Client: The target is dephospho-CoA kinase from Helicobacter.

Target sequence: MNLKHAFVLTGGIGTGKSTVASLLSLHGYSVLDADKIAHELFEQHNTEIAQLFPEVATNNTITRQALAPLIFTNKSARTKLESLIHPKVRAKMLEQAQELEAHHQPYFLDIPLFFEIEGIKTYGISQVVLIYAPRELQITRLQTRDGLSLEQIEQRLNTQMDVEIKKSLSPFVLDNSKDLKHLQAEVDRLLAQIKGS

Starting nanobody, numbered sequentially: QVQLQESGGGLVQAGDSLRLSCTTSGSTDSIYRVGWFRQAPGEEREFGASITWDGITNYADSVKGRFTISRDNAKNTVYLQMNSLKAEDTAVYYCAAELALPLGYYGEFDYWGQGTQVTVSS

The two are predicted to dock like this:
């Protein structure tokens, strides 16, 4: 499948990816949301997930709330859930991308952990837009905006690829280390770059 | 998917108490954590307190000991009990929800209420 007009949006926790997704939508671009698809698939495949985790299921159903503590604390359980869900998310994302490809305009796939899941290989898309902020700013934003402790922040950051490594792997980098006006200018620069494609 | 509605704001005197309510609706069995935030005029929005679906609480230092967060799952409601209110507690108070099991990340509050004004007169 050749998705000439597909661009992946990715970043790290606290880099402001959701703001960029909103700005792109305001400019009229389609942004496909992997988290929204995962949520829908969890509901659609609820009975199958409940059968994988009977210890936290009730009457062959399972809530995300009931499953979350197990997934948080048990790597084997996390791998089992991801093995079921991630291929389905990818398939649905690519199906929707194929529909957008027919319009011959840029569109965006918002995929958290894109590099961590080897997304260039698994999705077959190398046009990656990294939403960048340095680690110190990620920490500050998560403390003040999201109310996380330093311990919680470090736990989350340590499960992710270093944002500087992501930067070296990304053909497009949007700097979100300054204010919103700067980020809007970064988005305008990106859009100018991709229109010549 | 999830809607949040704040209530209980108003004008009170310094030293008074006030209880805010955050009622959630929609896919409420997907909520991992509800948080209370506040934004004073001309300032950035700041975290106040949060509570997980299973009752674990967290408080900002500025409100610890004066504010208590609690929940009533039967009513899909999270409360913020604010005691010993000070003029600097004047702000718009927002509740927000973080969903369980996002791809890759915990700690993002993606769903927000419209806010309720709390004004503390000295």
């Amino acid at each position: 499948m050749n998705l000439k007009h597909a661009f992946v949006l990715t970043g790290g926790i606290g880099t402001g990816k959701s703001t960029v997704a909103s700005l792109l939508s305001l400019h009229g671009y389609s942004v496909l949301d992997a988290d929204k698809i995962a949520h829908e698939l969890f509901e659609q495949h609820n009975t199958e997930i409940a059968q994988l985790f009977p210890e936290v299921a009730t009457n062959n159903t399972i809530t995300r709330q009931a499953l979350a503590p197990l997934i948080f604390t048990n790597k084997s359980a996390r791998t089992k859930l991801e093995s079921l869900i991630h291929p389905k998310v990818r398939a649905k994302m690519l199906e929707q991308a194929q529909e957008l490809e027919a319009h011959h305009q840029p569109y965006f796939l918002d995929i958290p952990l894109f590099f961590e899941i080897e997304g260039i290989k698994t999705y077959g898309i190398s046009q990656v837009v990294l939403i960048y902020a340095p680690r110190e700013l990620q920490i500050t934003r998560l403390q003040t905006r999201d109310g996380l402790s330093l311990e919680q922040i470090e736990q989350r950051l340590n499960t992710q690829m270093d944002v500087e490594i992501k930067k070296s792997l990304s053909p497009f980098v949007l700097d979100n280390s300054k204010d919103l006006k700067h980020l809007q200018a970064e988005v305008d620069r990106l859009l100018a770059q991709i229109k010549g494609s | 998917q999830v809607q949040l509605q704040e209530s209980g704001g108003g004008l009170v005197q310094a030293g008074d108490s006030l209880r805010l309510s955050c009622t959630t609706s929609g896919s409420t069995d997907s909520i991992y954590r509800v948080g209370w935030f506040r934004q004073a005029p001309g300032e950035e929005r700041e975290f106040g307190a949060s509570i997980t679906w299973d009752g674990i609480t967290n408080y900002a230092d500025s409100v610890k000991g004066r504010f208590t967060i609690s929940r009533d799952n039967a009513k899909n409601t999270v409360y913020l009990q604010m005691n010993s209110l000070k003029a600097e507690d004047t702000a718009v108070y927002y509740c927000a929800a973080e969903l369980a099991l996002p791809l890759g990340y915990y700690g993002e509050f993606d769903y927000w209420g419209q806010g309720t004004q709390v004004t503390v007169s000295s």

Consultant: All structures and binding changes here come from a computational model, not from measurement.

Client: The first trial changes the binder's CDR3: Ala100 to Ser and Tyr106 to Leu. What happens?

Consultant: Ala100 rests against target Arg64 and hydrogen-bonds to it through the backbone, while Tyr106 lies against target Phe72 and Arg156. The variant is expected to be a weaker binder. It has no reliable modelled pose, so the cause is unclear.

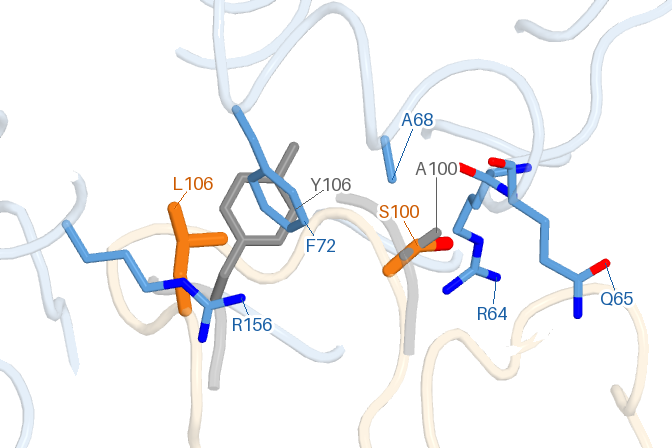
Ala100 to Ser and Tyr106 to Leu near target Arg64, Phe72 and Arg156, with old side chains gray, new ones orange and target residues blue. Dashes in these pictures mark polar contacts in a single prediction; some don't hold up in repeat predictions, and the text doesn't count them.

Client: What about Ala100 to Asn with Pro102 to Gln?

Consultant: Beside Ala100 and its Arg64 contact, Pro102 only grazes target Asp35 and Arg64. This pair is predicted to be strongly deleterious, again without a trustworthy pose. Position 100 may lack room for larger side chains, though neither trial isolates it.

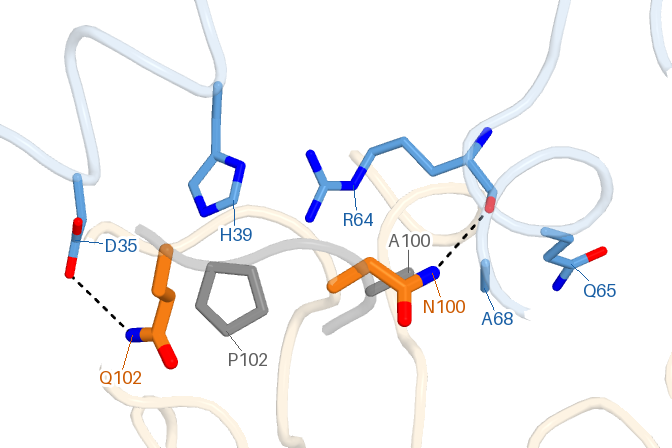
Ala100 to Asn and Pro102 to Gln near target Asp35, His39 and Arg64.

Client: And Trp53 to Tyr, in CDR2, with Tyr106 to Phe?

Consultant: Trp53 covers target Gln65, Ala66 and Pro69; Tyr106 touches Phe72 and Arg156. The calculation favors this variant, which becomes the parent sequence. Tyr53 keeps only Gln65, while Phe106 meets target Ile13 and Arg156. A ring without its hydroxyl may suit the nonpolar Ile13, but either edit could be responsible.

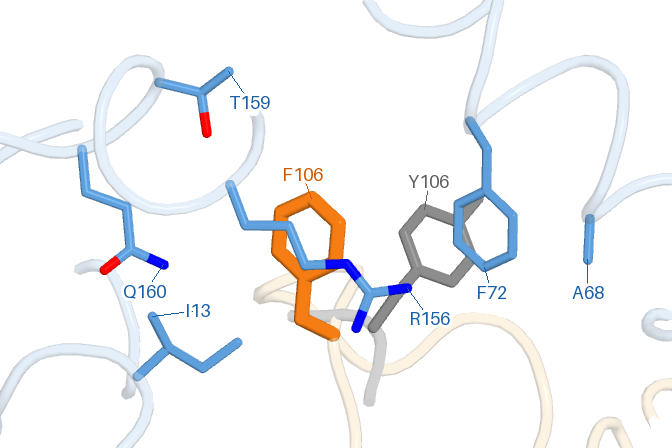
Tyr106 to Phe near target Ile13, Phe72 and Arg156.

Client: How do Leu99 to Glu and Leu103 to Ile fare in CDR3?

Consultant: Leu99 leans on target His39. Leu103 contacts target Ala34, Asp35 and Ala38, with a backbone hydrogen bond to Asp35. The edits are expected to enhance affinity, and both are carried forward. Glu99 hydrogen-bonds to His39 and forms a salt bridge with target Arg64, while Ile103 additionally reaches target His86 and Pro112. Charge pairing and fuller packing could each contribute.

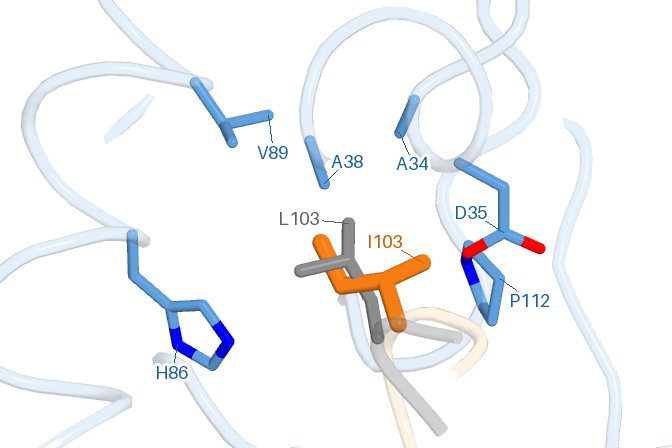
Leu103 to Ile among target Ala34, Asp35, Ala38, His86 and Pro112.

Client: What comes of Thr52 to Gln with Glu99 to Asn?

Consultant: Thr52, in CDR2, brushes target Gln152, and Glu99 engages His39 and Arg64. The result is inferior by the score. Gln52 gains a hydrogen bond to Gln152 and Asn99 retains His39, but the salt bridge disappears. Binder Tyr32 also leaves target Ala68 and Pro69, so the cost may extend beyond the missing charge.

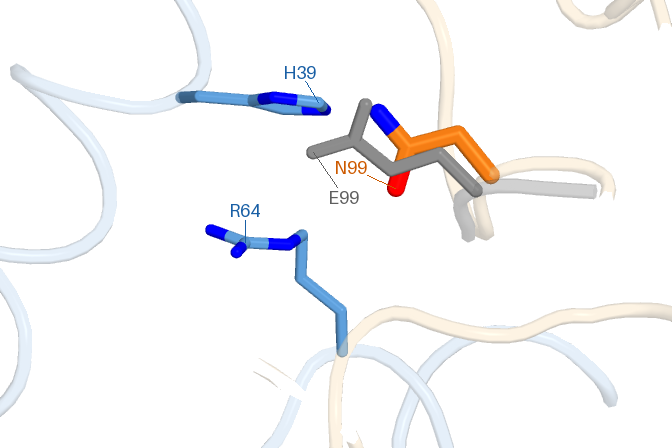
Glu99 to Asn beside target His39 and Arg64.

Client: Suppose we take Tyr53 to Leu and Glu108 to Asp?

Consultant: Tyr53 sits against target Gln65, and Glu108, in CDR3, hydrogen-bonds to target Ser18. These edits are expected to reduce affinity sharply. No dependable pose emerges; losing the ring or shortening the acid's reach could matter, but that is conjecture.

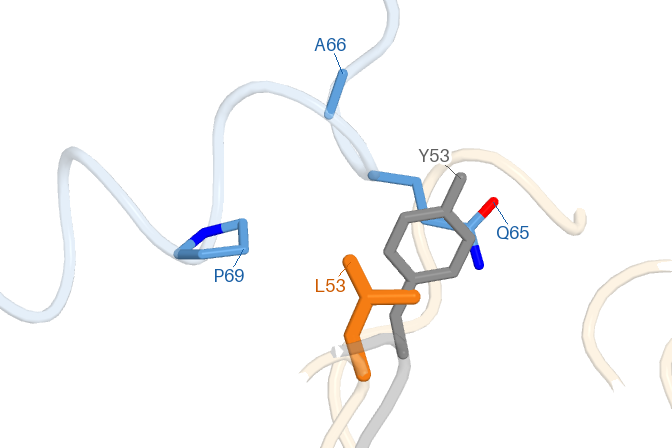
Tyr53 to Leu near target Gln65, Ala66 and Pro69.

Client: What about Ser50 to Thr with Tyr53 to Asn?

Consultant: Both are in CDR2, where Ser50 skims target Gly147 and Tyr53 meets Gln65. The calculation disfavors the pair. Thr50 remains marginal, while Asn53 touches Gln65 and Pro69 and hydrogen-bonds to the Gln65 backbone. However, binder Thr28 loses its own bond to Gln65 and Tyr32 leaves Pro69, suggesting that disturbing CDR1 outweighs the gain.

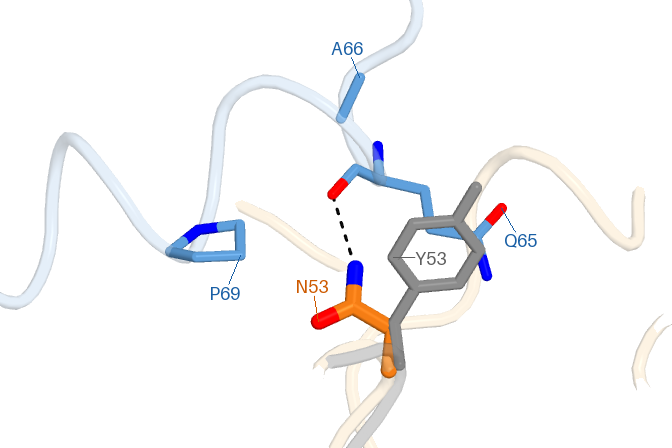
Tyr53 to Asn near target Gln65, Ala66 and Pro69.

Client: And Tyr53 to Phe with Pro102 to Thr?

Consultant: Tyr53 has its Gln65 contact, and Pro102 now lightly touches target Asp35 and His39. The combination is predicted to be neutral, so the parent sequence stays. Phe53 holds the same contact and Thr102 settles against Asp35. The ring at 53 seems to matter more than its hydroxyl.

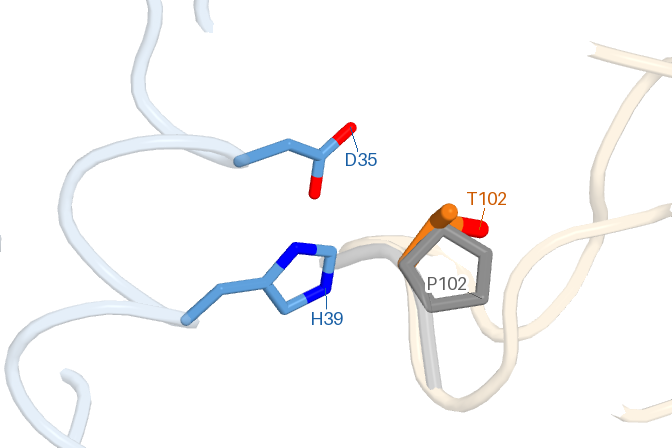
Pro102 to Thr beside target Asp35 and His39.

Client: How about Glu99 to Ser with Pro102 to Lys?

Consultant: Glu99 bonds to target His39 and Arg64, while Pro102 has little contact. By the score, the variant is about level with the parent sequence, which is retained. Ser99 only grazes Arg64, and Lys102 is as peripheral as proline. The salt bridge thus looks dispensable, although new contacts, such as binder Leu101 with target Phe42, may compensate.

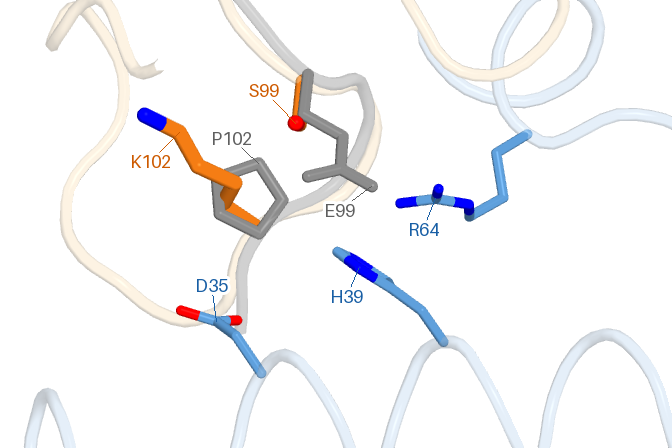
Glu99 to Ser and Pro102 to Lys near target Asp35, His39 and Arg64.

Client: What do Pro102 to Val and Asp110 to Ala do?

Consultant: Pro102 skims Asp35 and His39, and Asp110, also in CDR3, has no persistent target contact. This design is expected to be a much stronger binder and becomes the parent sequence. Val102 nestles against target Ala38, His39, Phe42 and Arg64, and its backbone hydrogen-bonds to Asp35, though Glu99 loses His39. Valine offers compact nonpolar bulk and the backbone NH that proline lacks, a plausible explanation. Ala110 makes no steady contact, but could help indirectly.

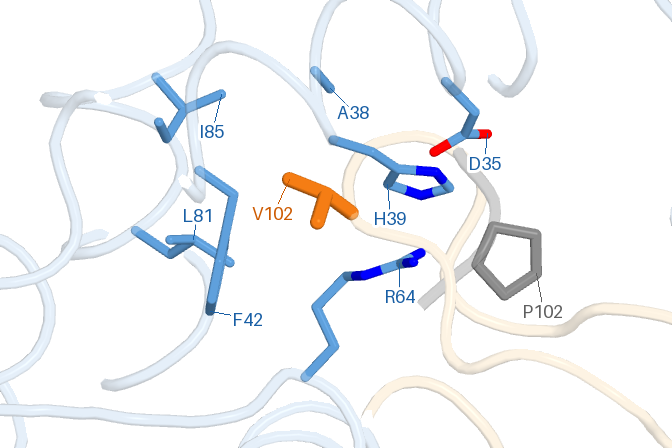
Pro102 to Val among target Asp35, Ala38, His39, Phe42 and Arg64, with the old binder laid onto the new pose.

Client: What follows from Ala100 to Asp with Tyr105 to Lys?

Consultant: Ala100 still adjoins Arg64. Tyr105, in CDR3, contacts target Ile71, Phe72, Arg78, Glu82 and Leu113, hydrogen-bonding to Glu82. The pair is heavily disfavored by the calculation, and its pose is uncertain. Placing charges near opposite charges apparently cannot replace the fit of a small residue and a broad ring.

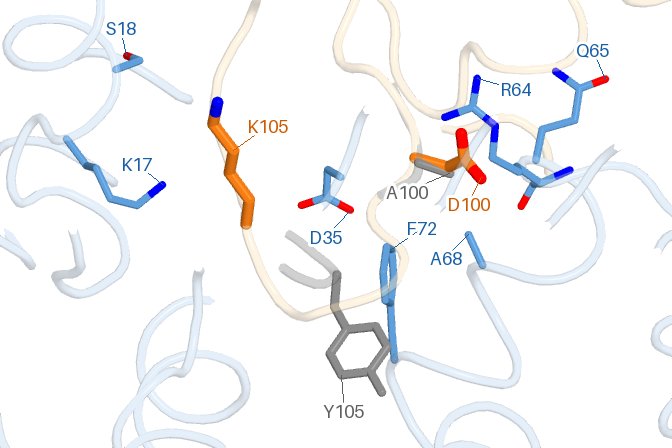
Ala100 to Asp and Tyr105 to Lys near target Asp35, Arg64 and Phe72, with the variant laid onto the earlier design's pose.

Client: And Leu101 to Phe with Tyr105 to Pro?

Consultant: Leu101 rests on target Asp35, while Tyr105 spans the patch from Ile71 to Leu113. A large drop in affinity is expected. Phe101 keeps Asp35, but Pro105 retains only Leu113, and binder Ile103 loses target Val89 and Pro112. Proline probably hurts both by removing the aromatic surface and by constraining the loop.

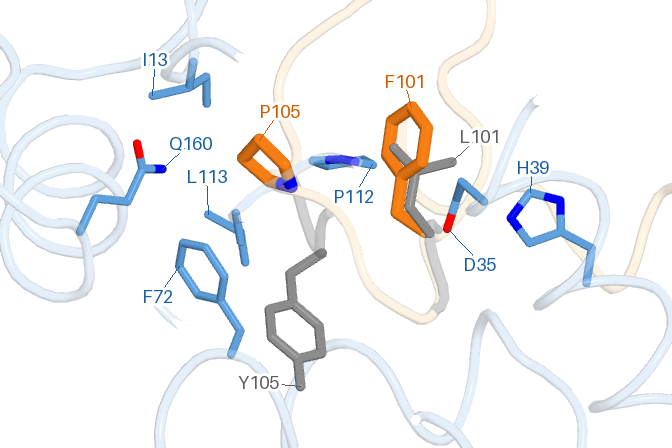
Leu101 to Phe and Tyr105 to Pro near target Asp35, Phe72, Pro112 and Leu113.

Client: What about Asp29 to Glu, in CDR1, with Phe106 to Asn?

Consultant: Asp29 touches target Thr63 and bonds backbone to backbone with Gln65. Phe106 now contacts target Ile13, Phe72 and Arg156. The edits are predicted to be deleterious. Glu29 preserves its contacts, whereas Asn106 has no lasting partner, and binder Val102 and Ile103 lose their backbone bonds to Asp35. The ring may help seat the whole loop.

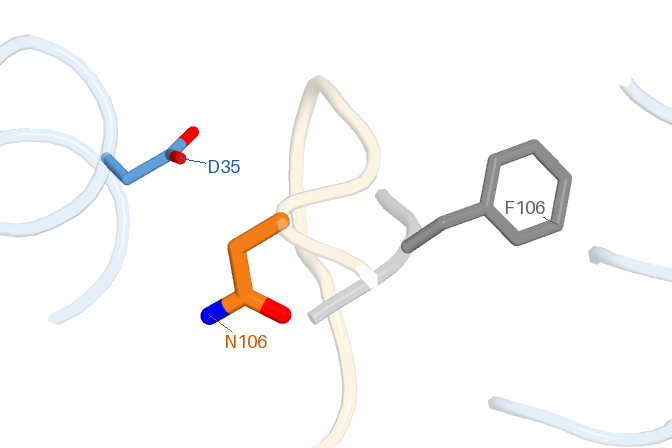
Phe106 to Asn, with target Asp35 drawn and the old binder laid onto the new pose.

Client: How do Asn58 to His and Ile103 to Trp compare?

Consultant: Asn58, in CDR2, hydrogen-bonds to target Gln152. Ile103 lies among target Ala34, Asp35, Ala38, His86, Val89 and Pro112. Predicted affinity is essentially unchanged, so neither edit is kept. His58 shifts to target Leu148 and Ser149. Trp103 reaches target Ile111 and Ile117 and hydrogen-bonds to the Pro112 backbone, but Val102 loses its Asp35 bond and Phe106 leaves Ile13. The site seems to accept bulk at some cost to neighbors.

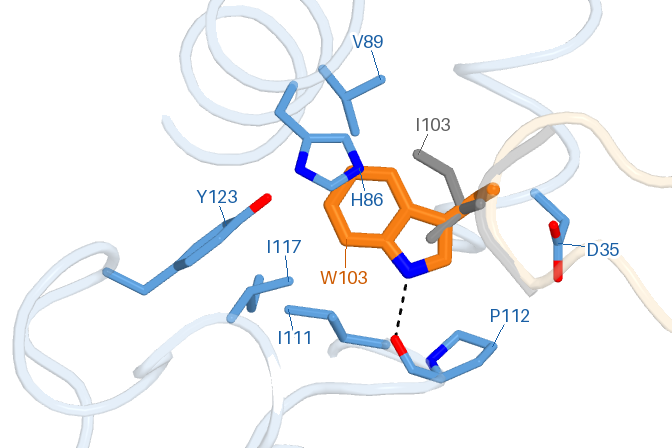
Ile103 to Trp among target His86, Val89, Ile111, Pro112 and Ile117.

Client: What about Tyr32 to Pro with Gly104 to Arg?

Consultant: Tyr32, in CDR1, lies across target Ala68, Pro69 and Phe72. Gly104, in CDR3, makes a backbone hydrogen bond to Asp35. The variant is far inferior by the score and cannot be placed with confidence. Either losing the ring or crowding the glycine's position might explain it.

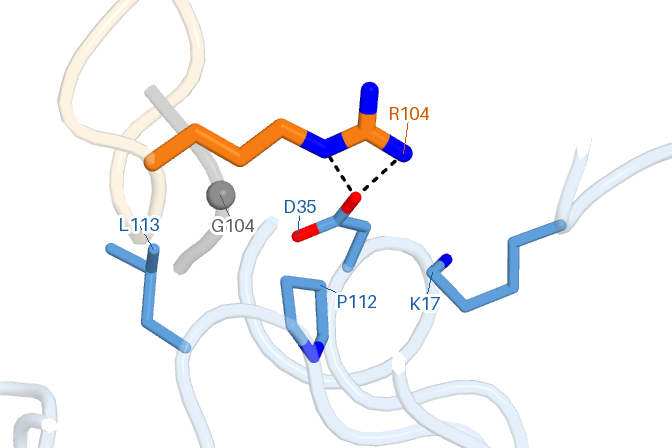
Gly104 to Arg near target Lys17, Asp35, Pro112 and Leu113.

Client: And Ser30 to Tyr with Gly104 to Tyr?

Consultant: Ser30, in CDR1, hydrogen-bonds to target Arg64, as Gly104 does to Asp35. This is expected to be a much weaker binder. Tyr30 merely leans on Arg64, and Tyr104 contacts target Ala34, Asp35, Pro112 and Leu113 without the backbone bond. Added surface apparently does not repay the lost hydrogen bonds.

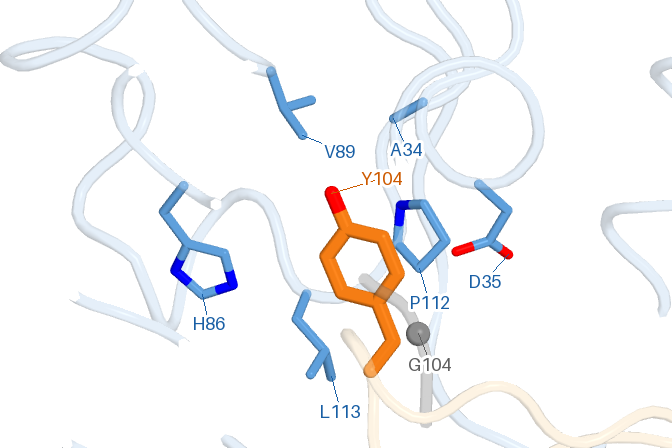
Gly104 to Tyr among target Ala34, Asp35, Pro112 and Leu113.

Client: What happens with Val102 to Phe and Phe106 to Asp?

Consultant: Val102 bonds to target Asp35 and touches Ala38, His39, Phe42 and Arg64; Phe106 meets Ile13, Phe72 and Arg156. The calculation strongly disfavors the pair. Phe102 reaches target Leu81 but gives up Asp35, Ala38 and His39. Asp106 touches only Ile13, forming no salt bridge with Arg156. The first is probably too bulky, and the second too polar for its surroundings.

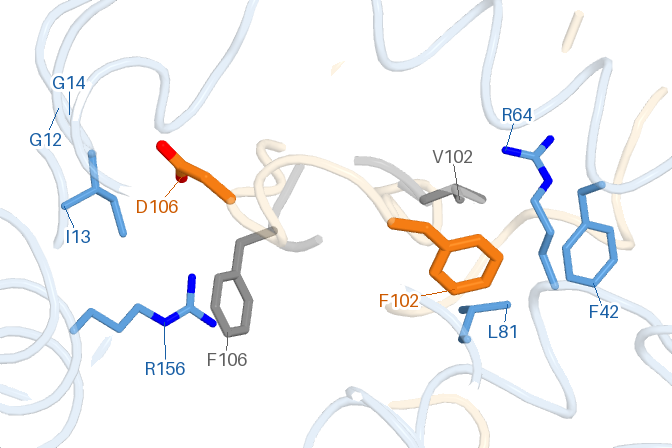
Val102 to Phe and Phe106 to Asp near target Ile13, Phe42, Arg64, Leu81 and Arg156.

Client: Which design is best overall?

Consultant: The one carrying Trp53 to Tyr, Leu99 to Glu, Pro102 to Val, Leu103 to Ile, Tyr106 to Phe and Asp110 to Ala. It is expected to be a far stronger binder than the start, with a confidently modelled interface.

Final sequence: QVQLQESGGGLVQAGDSLRLSCTTSGSTDSIYRVGWFRQAPGEEREFGASITYDGITNYADSVKGRFTISRDNAKNTVYLQMNSLKAEDTAVYYCAAEEALVIGYFGEFAYWGQGTQVTVSS

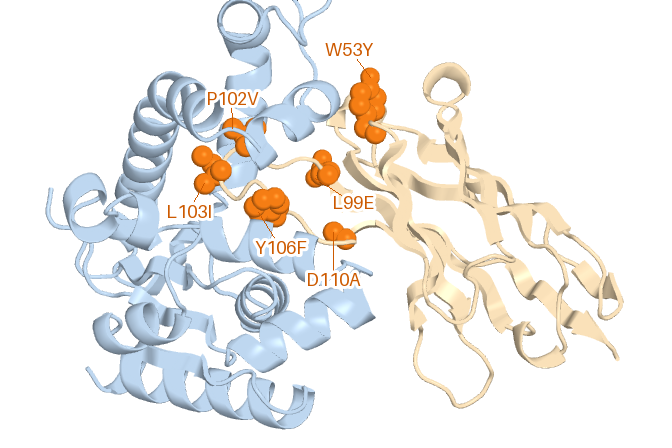
The final complex, with target pale blue, binder pale orange and side chains that differ from the start as orange spheres.

Client: So what does this target want from a binder?

Consultant: The predictions favor a CDR3 whose backbone at 102 to 104 hydrogen-bonds to target Asp35. They favor alanine at 100 against Arg64, compact valine at 102 near Phe42, a hydrophobic residue at 103 near His86 and Pro112, and glycine at 104. Rings are preferred at 105, toward target Ile71 and Glu82, and at 106, between Ile13, Phe72 and Arg156. Glutamate at 99 suits Arg64 but appears optional. Outside CDR3, they favor tyrosine or phenylalanine at 53 and preserving CDR1's contacts with target Arg64, Gln65 and Pro69.

They disfavor enlarging 100 or 104, putting phenylalanine at 102, and removing the rings at 32, 53, 105 or 106. Since every trial pairs two edits, each preference for a single position remains an inference.